An arginine projects from one helix of the target, a bacterial histidyl-tRNA synthetase sequence from Bacteroidota, beside a partly hydrophobic surface bordered by loops. The starting minibinder covers this site with its second helix and C-terminal tail. All structures and binding changes described here are computed, not measured.

Target: MKYRKLTKAELETLESEFIRFLASNTVTASDWEKIKKESPEKAENLIDMFSDIVIEQTLERITYLDLKRPKDIRSYYCQKDKIYMKGIFIDGETDMTFDLDEIPEKMLAKFQHTDVELKVFKAEKAYKDSREMELFRLLEQGALISKDGHLYNMLSQLC

Starting binder: MDDFEEALEREFERIAELNGWSDEEWERFKKEFEEYMKRYKKSMAQLIAFAAADFSDEGFLRF

Each step makes replacements in the template, the best binder so far, and is compared with it.

The first step is Arg39His/Tyr40Phe/Leu61Ala. Arg39 grazes target Gln141 and Gly142, Tyr40 rests on target Glu140, and Leu61 lies against target Glu17, Val54 and Gln57. What this variant is predicted to do to binding is reduce it. Phe40 reaches more of the target, including Phe136 and Leu139, but Ala61 makes no lasting contact. Shortening the leucine may be the cost, although it is not tested alone.

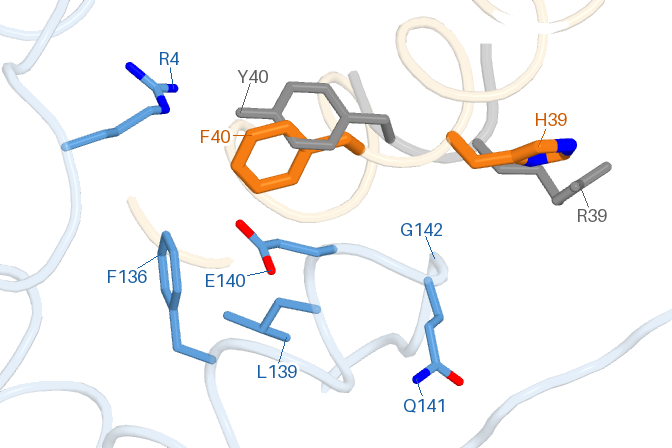
Tyr40Phe and Arg39His near target Arg4, Phe136 and Leu139 to Gly142, with old side chains gray, new ones orange and target residues blue. Here and below, any dashes link polar atoms that lie close in one sampled model; some don't hold up in repeat predictions, and the text doesn't count them.

Arg62Lys alters a tail residue whose backbone hydrogen-bonds to target Gln57. The replacement is predicted to spare affinity. Lysine keeps the bond, which needs no particular side chain.

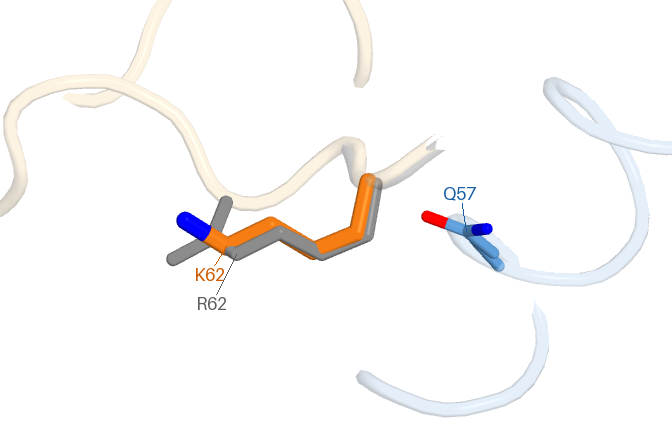
Arg62Lys beside target Gln57.

Phe60Glu replaces a tail ring lying on target Thr58 and Arg61. Introduced into the template, it produces no net change in computed binding. Glu60 forms a salt bridge with target Arg20, and binder Glu58 forms one with target Arg61, perhaps offsetting the lost packing.

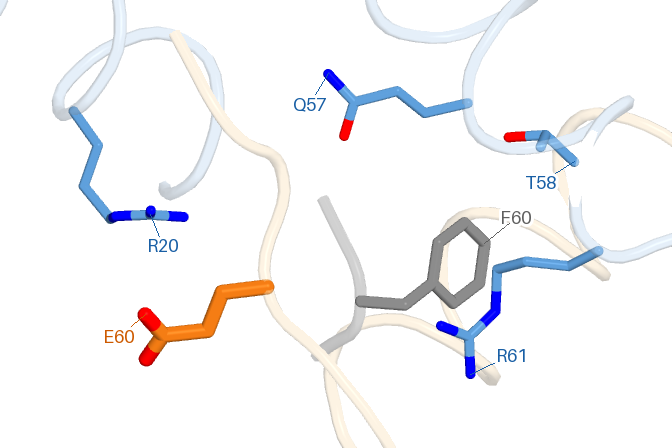
Phe60Glu with target Arg20, Gln57, Thr58 and Arg61.

Ile48Glu changes a second-helix residue that sits against target Glu10 and Leu14. The variant shows far poorer predicted binding, and the model cannot place it reliably. A carboxylate here would probably forfeit hydrophobic contact with the leucine while repelling the target glutamate.

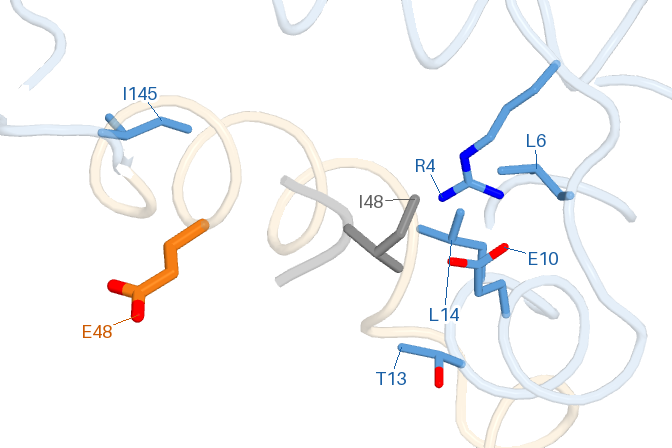
Ile48Glu, laid onto the template's pose, near target Glu10, Thr13 and Leu14.

Phe50Glu acts on the ring nestled among target Thr58, Arg61, Ile145 and Lys147. The thing to know about it is that it greatly weakens the modelled interaction. No dependable pose emerges. Despite the basic neighbours, the spot seems to need a broad ring against the isoleucine and the aliphatic parts of the arginine and lysine.

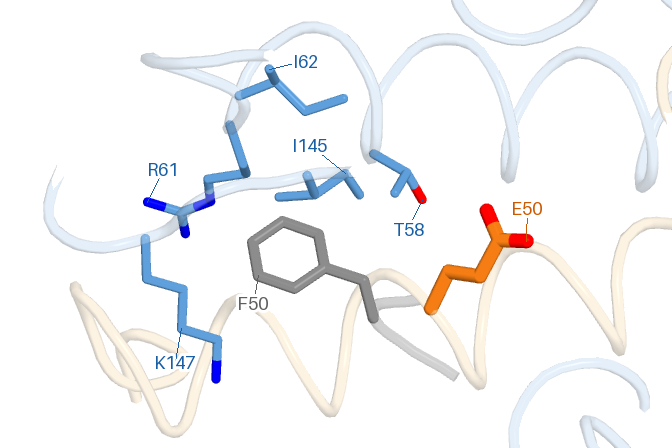
Phe50Glu, laid onto the template's pose, among target Thr58, Arg61, Ile145 and Lys147.

Leu47Tyr concerns a helix residue in contact with target Ile55, Thr58 and Leu139. Modelling suggests that the binder loses much of its affinity, and its position becomes uncertain. The hollow is probably too tight and nonpolar for a rigid ring bearing a hydroxyl.

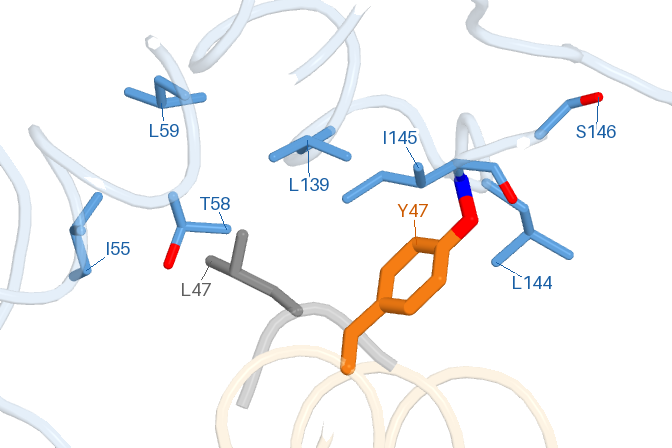
Leu47Tyr with target Ile55, Thr58, Leu139 and Ile145.

Arg62His returns to the residue bonded through its backbone to target Gln57. What this variant does to predicted binding is essentially nothing. The bond persists with histidine, again suggesting that the main chain is what counts.

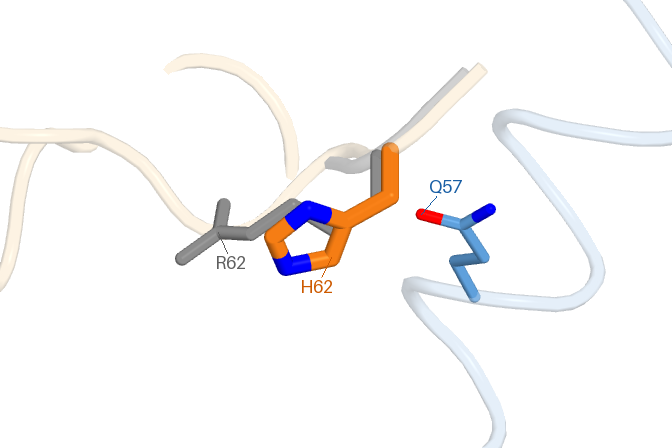
Arg62His beside target Gln57.

In Gln46Met/Leu47Gln/Phe50Ile, the outgoing Gln46 lies along target Leu144 and Ile145 and hydrogen-bonds to the latter's backbone. Leu47 and Phe50 flank target Thr58. The combination compromises predicted affinity. The binder shifts: Met46 moves to target Ala9 and Glu10, Gln47 bonds to the backbone of target Ala143 and Ile145, and Ile50 loses its hold. Together, the replacements appear to remove what keeps the helix in register.

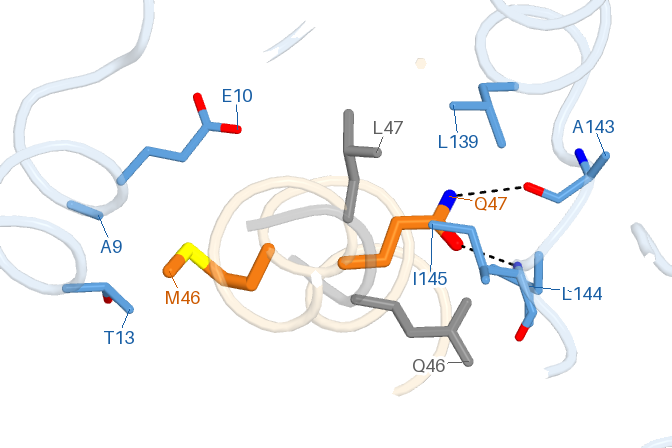
Leu47Gln and Gln46Met with target Ala9, Glu10 and Ala143 to Ile145.

Arg39Gln/Lys42Val/Ile48Val alters the arginine skimming target Gln141 and Gly142, a lysine on target Leu144, and the isoleucine on target Glu10 and Leu14. In the template, it produces a large loss in computed binding, with no trustworthy pose. All three side chains shorten and may no longer reach their partners, but their effects cannot be separated.

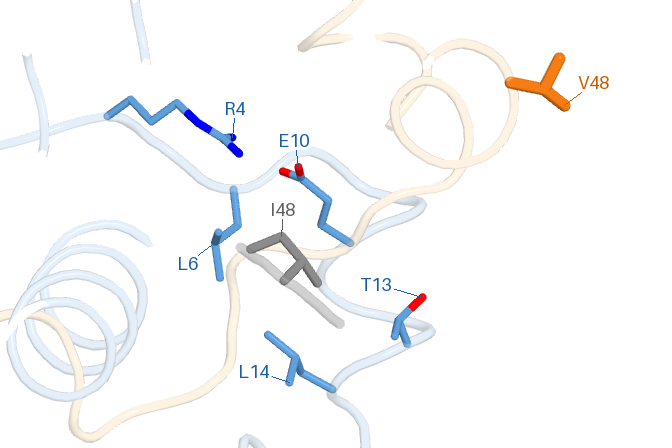
Ile48Val, laid onto the template's pose, near target Leu6, Glu10 and Leu14.

Asp54Glu lengthens a second-helix residue that has no stable contact with the target. The variant shows better predicted binding. Glu54 lies against target Arg61 and forms a salt bridge with it, while binder Phe55 settles onto target Gln57 and Thr58. The extra methylene probably brings the same charge within reach. This variant becomes the template.

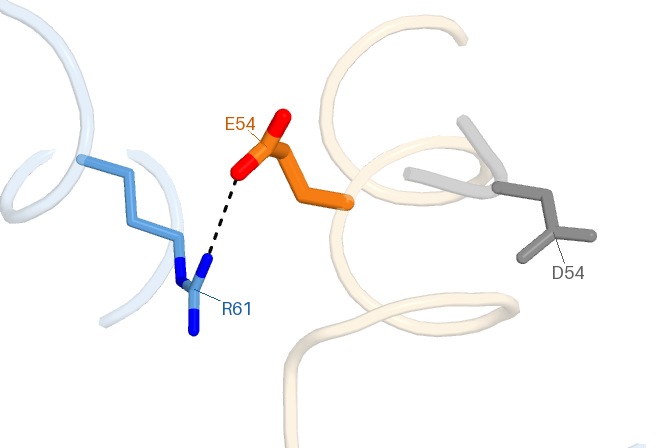
Asp54Glu beside target Arg61, with the old binder laid onto the new pose.

Phe60Glu is tried on this template, where Phe60 only brushes target Gln57 and Arg61. It leaves the modelled interaction much as it was. Glu60 pairs with target Arg61, perhaps adding little because binder Glu54 already does so. The template stays.

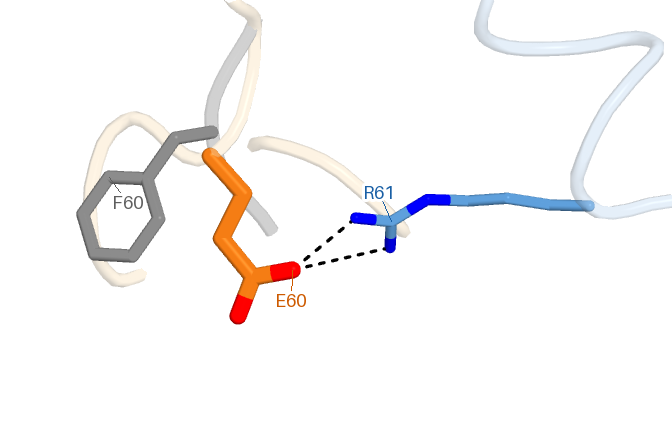
Phe60Glu beside target Arg61.

Phe4His/Arg39Phe/Phe50Tyr changes a first-helix residue with no regular target contact, the arginine lightly touching target Gln141 and Gly142, and the ring against target Thr58, Arg61, Ile62, Ile145 and Lys147. Modelling suggests that the binder retains its affinity. His4 remains unengaged, Phe39 meets target Leu100, and Tyr50 keeps target Thr58, Ile145 and Lys147. An aromatic exchange at position 50 seems tolerable, but none of the three is adopted.

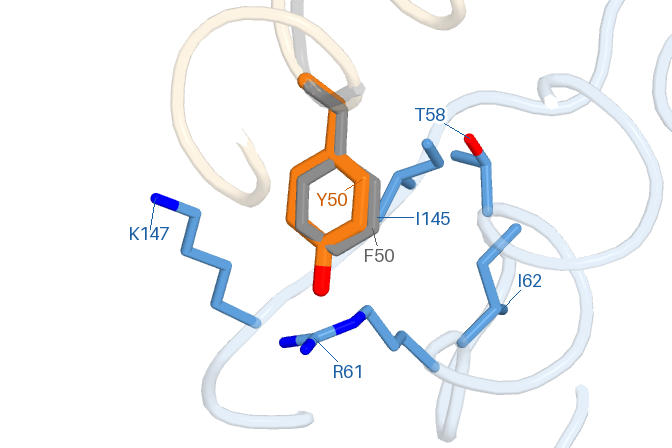
Phe50Tyr among target Thr58, Arg61, Ile62, Ile145 and Lys147.

Lys41Arg/Met44Lys/Phe50Tyr combines the same ring exchange with changes to Lys41, which has no consistent target partner, and Met44, which touches target Arg4, Phe136, Leu139 and Glu140. What this variant is predicted to do to binding is improve it. Arg41 stays free, Tyr50 sits as in the previous step, and Lys44 lies against target Arg4 despite their like charges. These contacts do not explain the gain. New ones elsewhere may contribute: binder Asp2 pairs with target Arg4, binder Phe4 meets target Glu140, and binder Glu35 meets target Pro70. All three replacements enter the template.

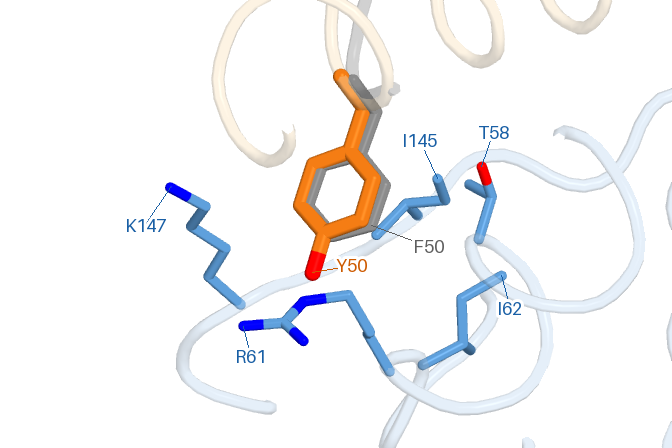
Phe50Tyr with target Thr58, Arg61, Ile62, Ile145 and Lys147.

Ala51Pro/Phe55Tyr/Leu61His replaces an alanine just reaching target Leu14, Val54 and Thr58, a ring on target Gln57, Thr58 and Arg61, and the tail leucine on target Glu17, Val54 and Gln57. The combination severely compromises predicted affinity, leaving the placement unresolved. Proline could distort the helix, and the other two add polarity at packed positions; any of them may be responsible.

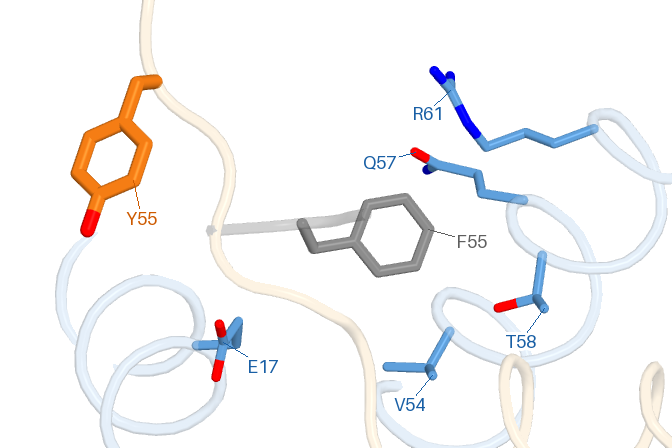
Phe55Tyr, laid onto the template's pose, near target Val54, Gln57, Thr58 and Arg61.

Next comes Arg39Phe/Ser56Val/Arg62Lys. In the current template, Arg39 lies on target Arg69 and Gly142 and hydrogen-bonds to the backbone of target Gln141. Ser56 grazes target Glu17, and Arg62 holds target Gln57. The replacements produce a large loss in computed binding. Phe39 contacts target Lys68, Leu100, Gly142 and Leu144 but cannot make the hydrogen bond. Val56 is out of contact, Lys62 keeps its backbone bond, and binder Asp2 and Phe4 lose their partners. Since Arg62Lys was neutral earlier, the other two are likelier causes.

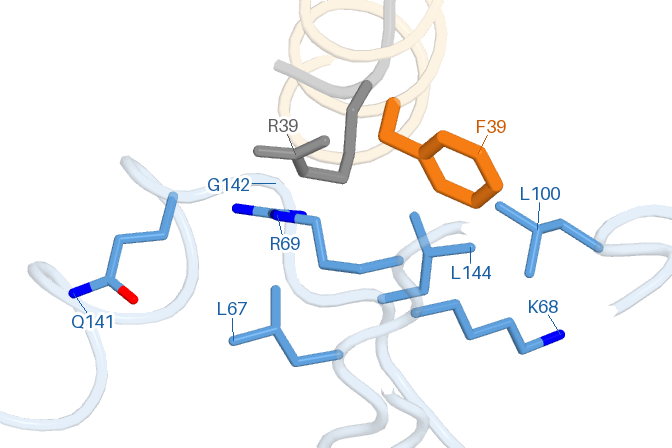
Arg39Phe among target Lys68, Arg69, Leu100, Gln141, Gly142 and Leu144.

Phe60Asp/Leu61Tyr/Phe63Met remodels the tail. Phe60 rests on target Arg61, Leu61 occupies its place by target Val54, and Phe63 lies among target Arg20, Phe21, Ser24, Phe50 and Ile53. The variant shows poorer predicted binding. Asp60 and Tyr61 disengage, and Met63 makes only glancing contact. Given that an acid was tolerated at position 60, lost packing at 61 and 63 is the more plausible explanation.

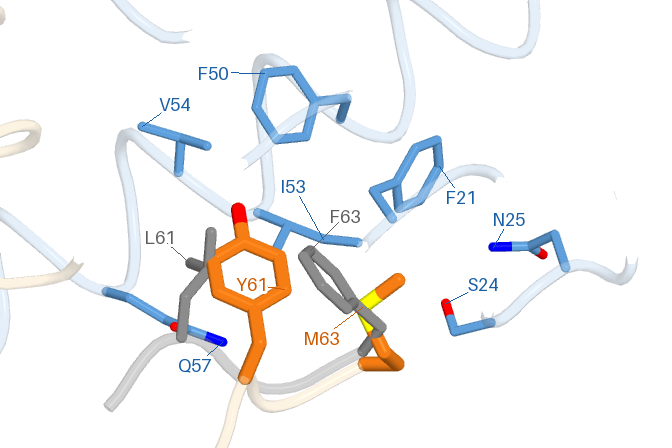
Phe63Met and Leu61Tyr near target Phe21, Ser24, Phe50, Ile53 and Val54.

Arg39Phe alone replaces the arginine bonded to the backbone of target Gln141. The thing to know here is that it sharply weakens the modelled interaction. The ring again lies by target Leu100 and Leu144, while the hydrogen bond and the target contacts of binder Asp2 and Phe4 disappear. This replacement could therefore account for the loss with Arg39Phe/Ser56Val/Arg62Lys. It was tolerated in a combination when Arg39 was only loosely engaged, so its cost seems to depend on the template.

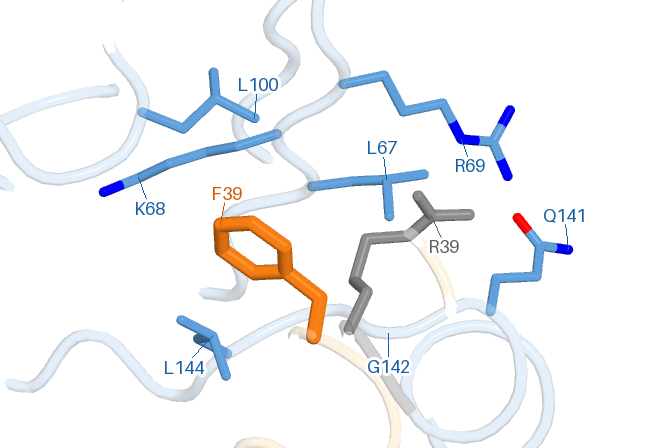
Arg39Phe with target Lys68, Arg69, Leu100, Gln141, Gly142 and Leu144.

The best design overall carries Lys41Arg/Met44Lys/Phe50Tyr/Asp54Glu. Its interface is modelled with confidence, and it is predicted to bind far better than the starting binder.

Final binder: MDDFEEALEREFERIAELNGWSDEEWERFKKEFEEYMKRYRKSKAQLIAYAAAEFSDEGFLRF

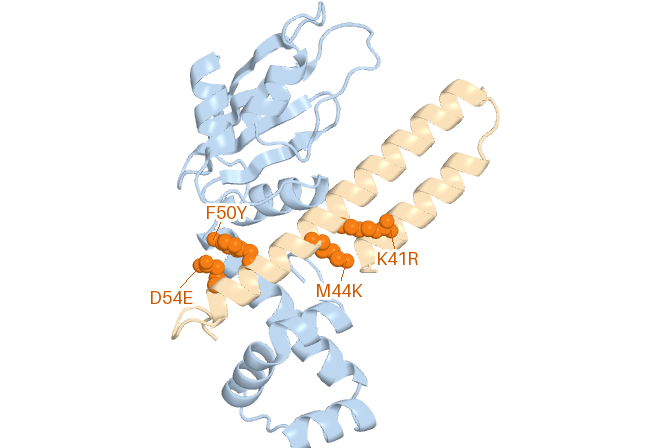
The final complex, with the target pale blue, the binder pale orange and the side chains that differ from the start as orange spheres.

For this target, the predictions favor a helix with a hydrophobic core of contacts: leucine at binder position 47 against target Thr58 and Leu139, isoleucine at 48 against target Leu14, and phenylalanine or tyrosine at 50 against target Ile145 and Lys147. Around it they favor glutamate at 54, long enough to reach target Arg61, and, in the final arrangement, arginine at 39 bonding to the backbone of target Gln141. Binder Tyr36, Ser43 and Gln46 also bond to the target backbone between Leu139 and Ile145, though none was tested singly. Arg41 and Lys44 have support only in combination with Tyr50.

In the binder's tail, the predictions favor keeping Leu61 and Phe63, again on evidence from combined replacements, while positions 60 and 62 accept the single changes tried. They disfavor acids at 48 and 50, tyrosine at 47, and phenylalanine in place of an engaged Arg39.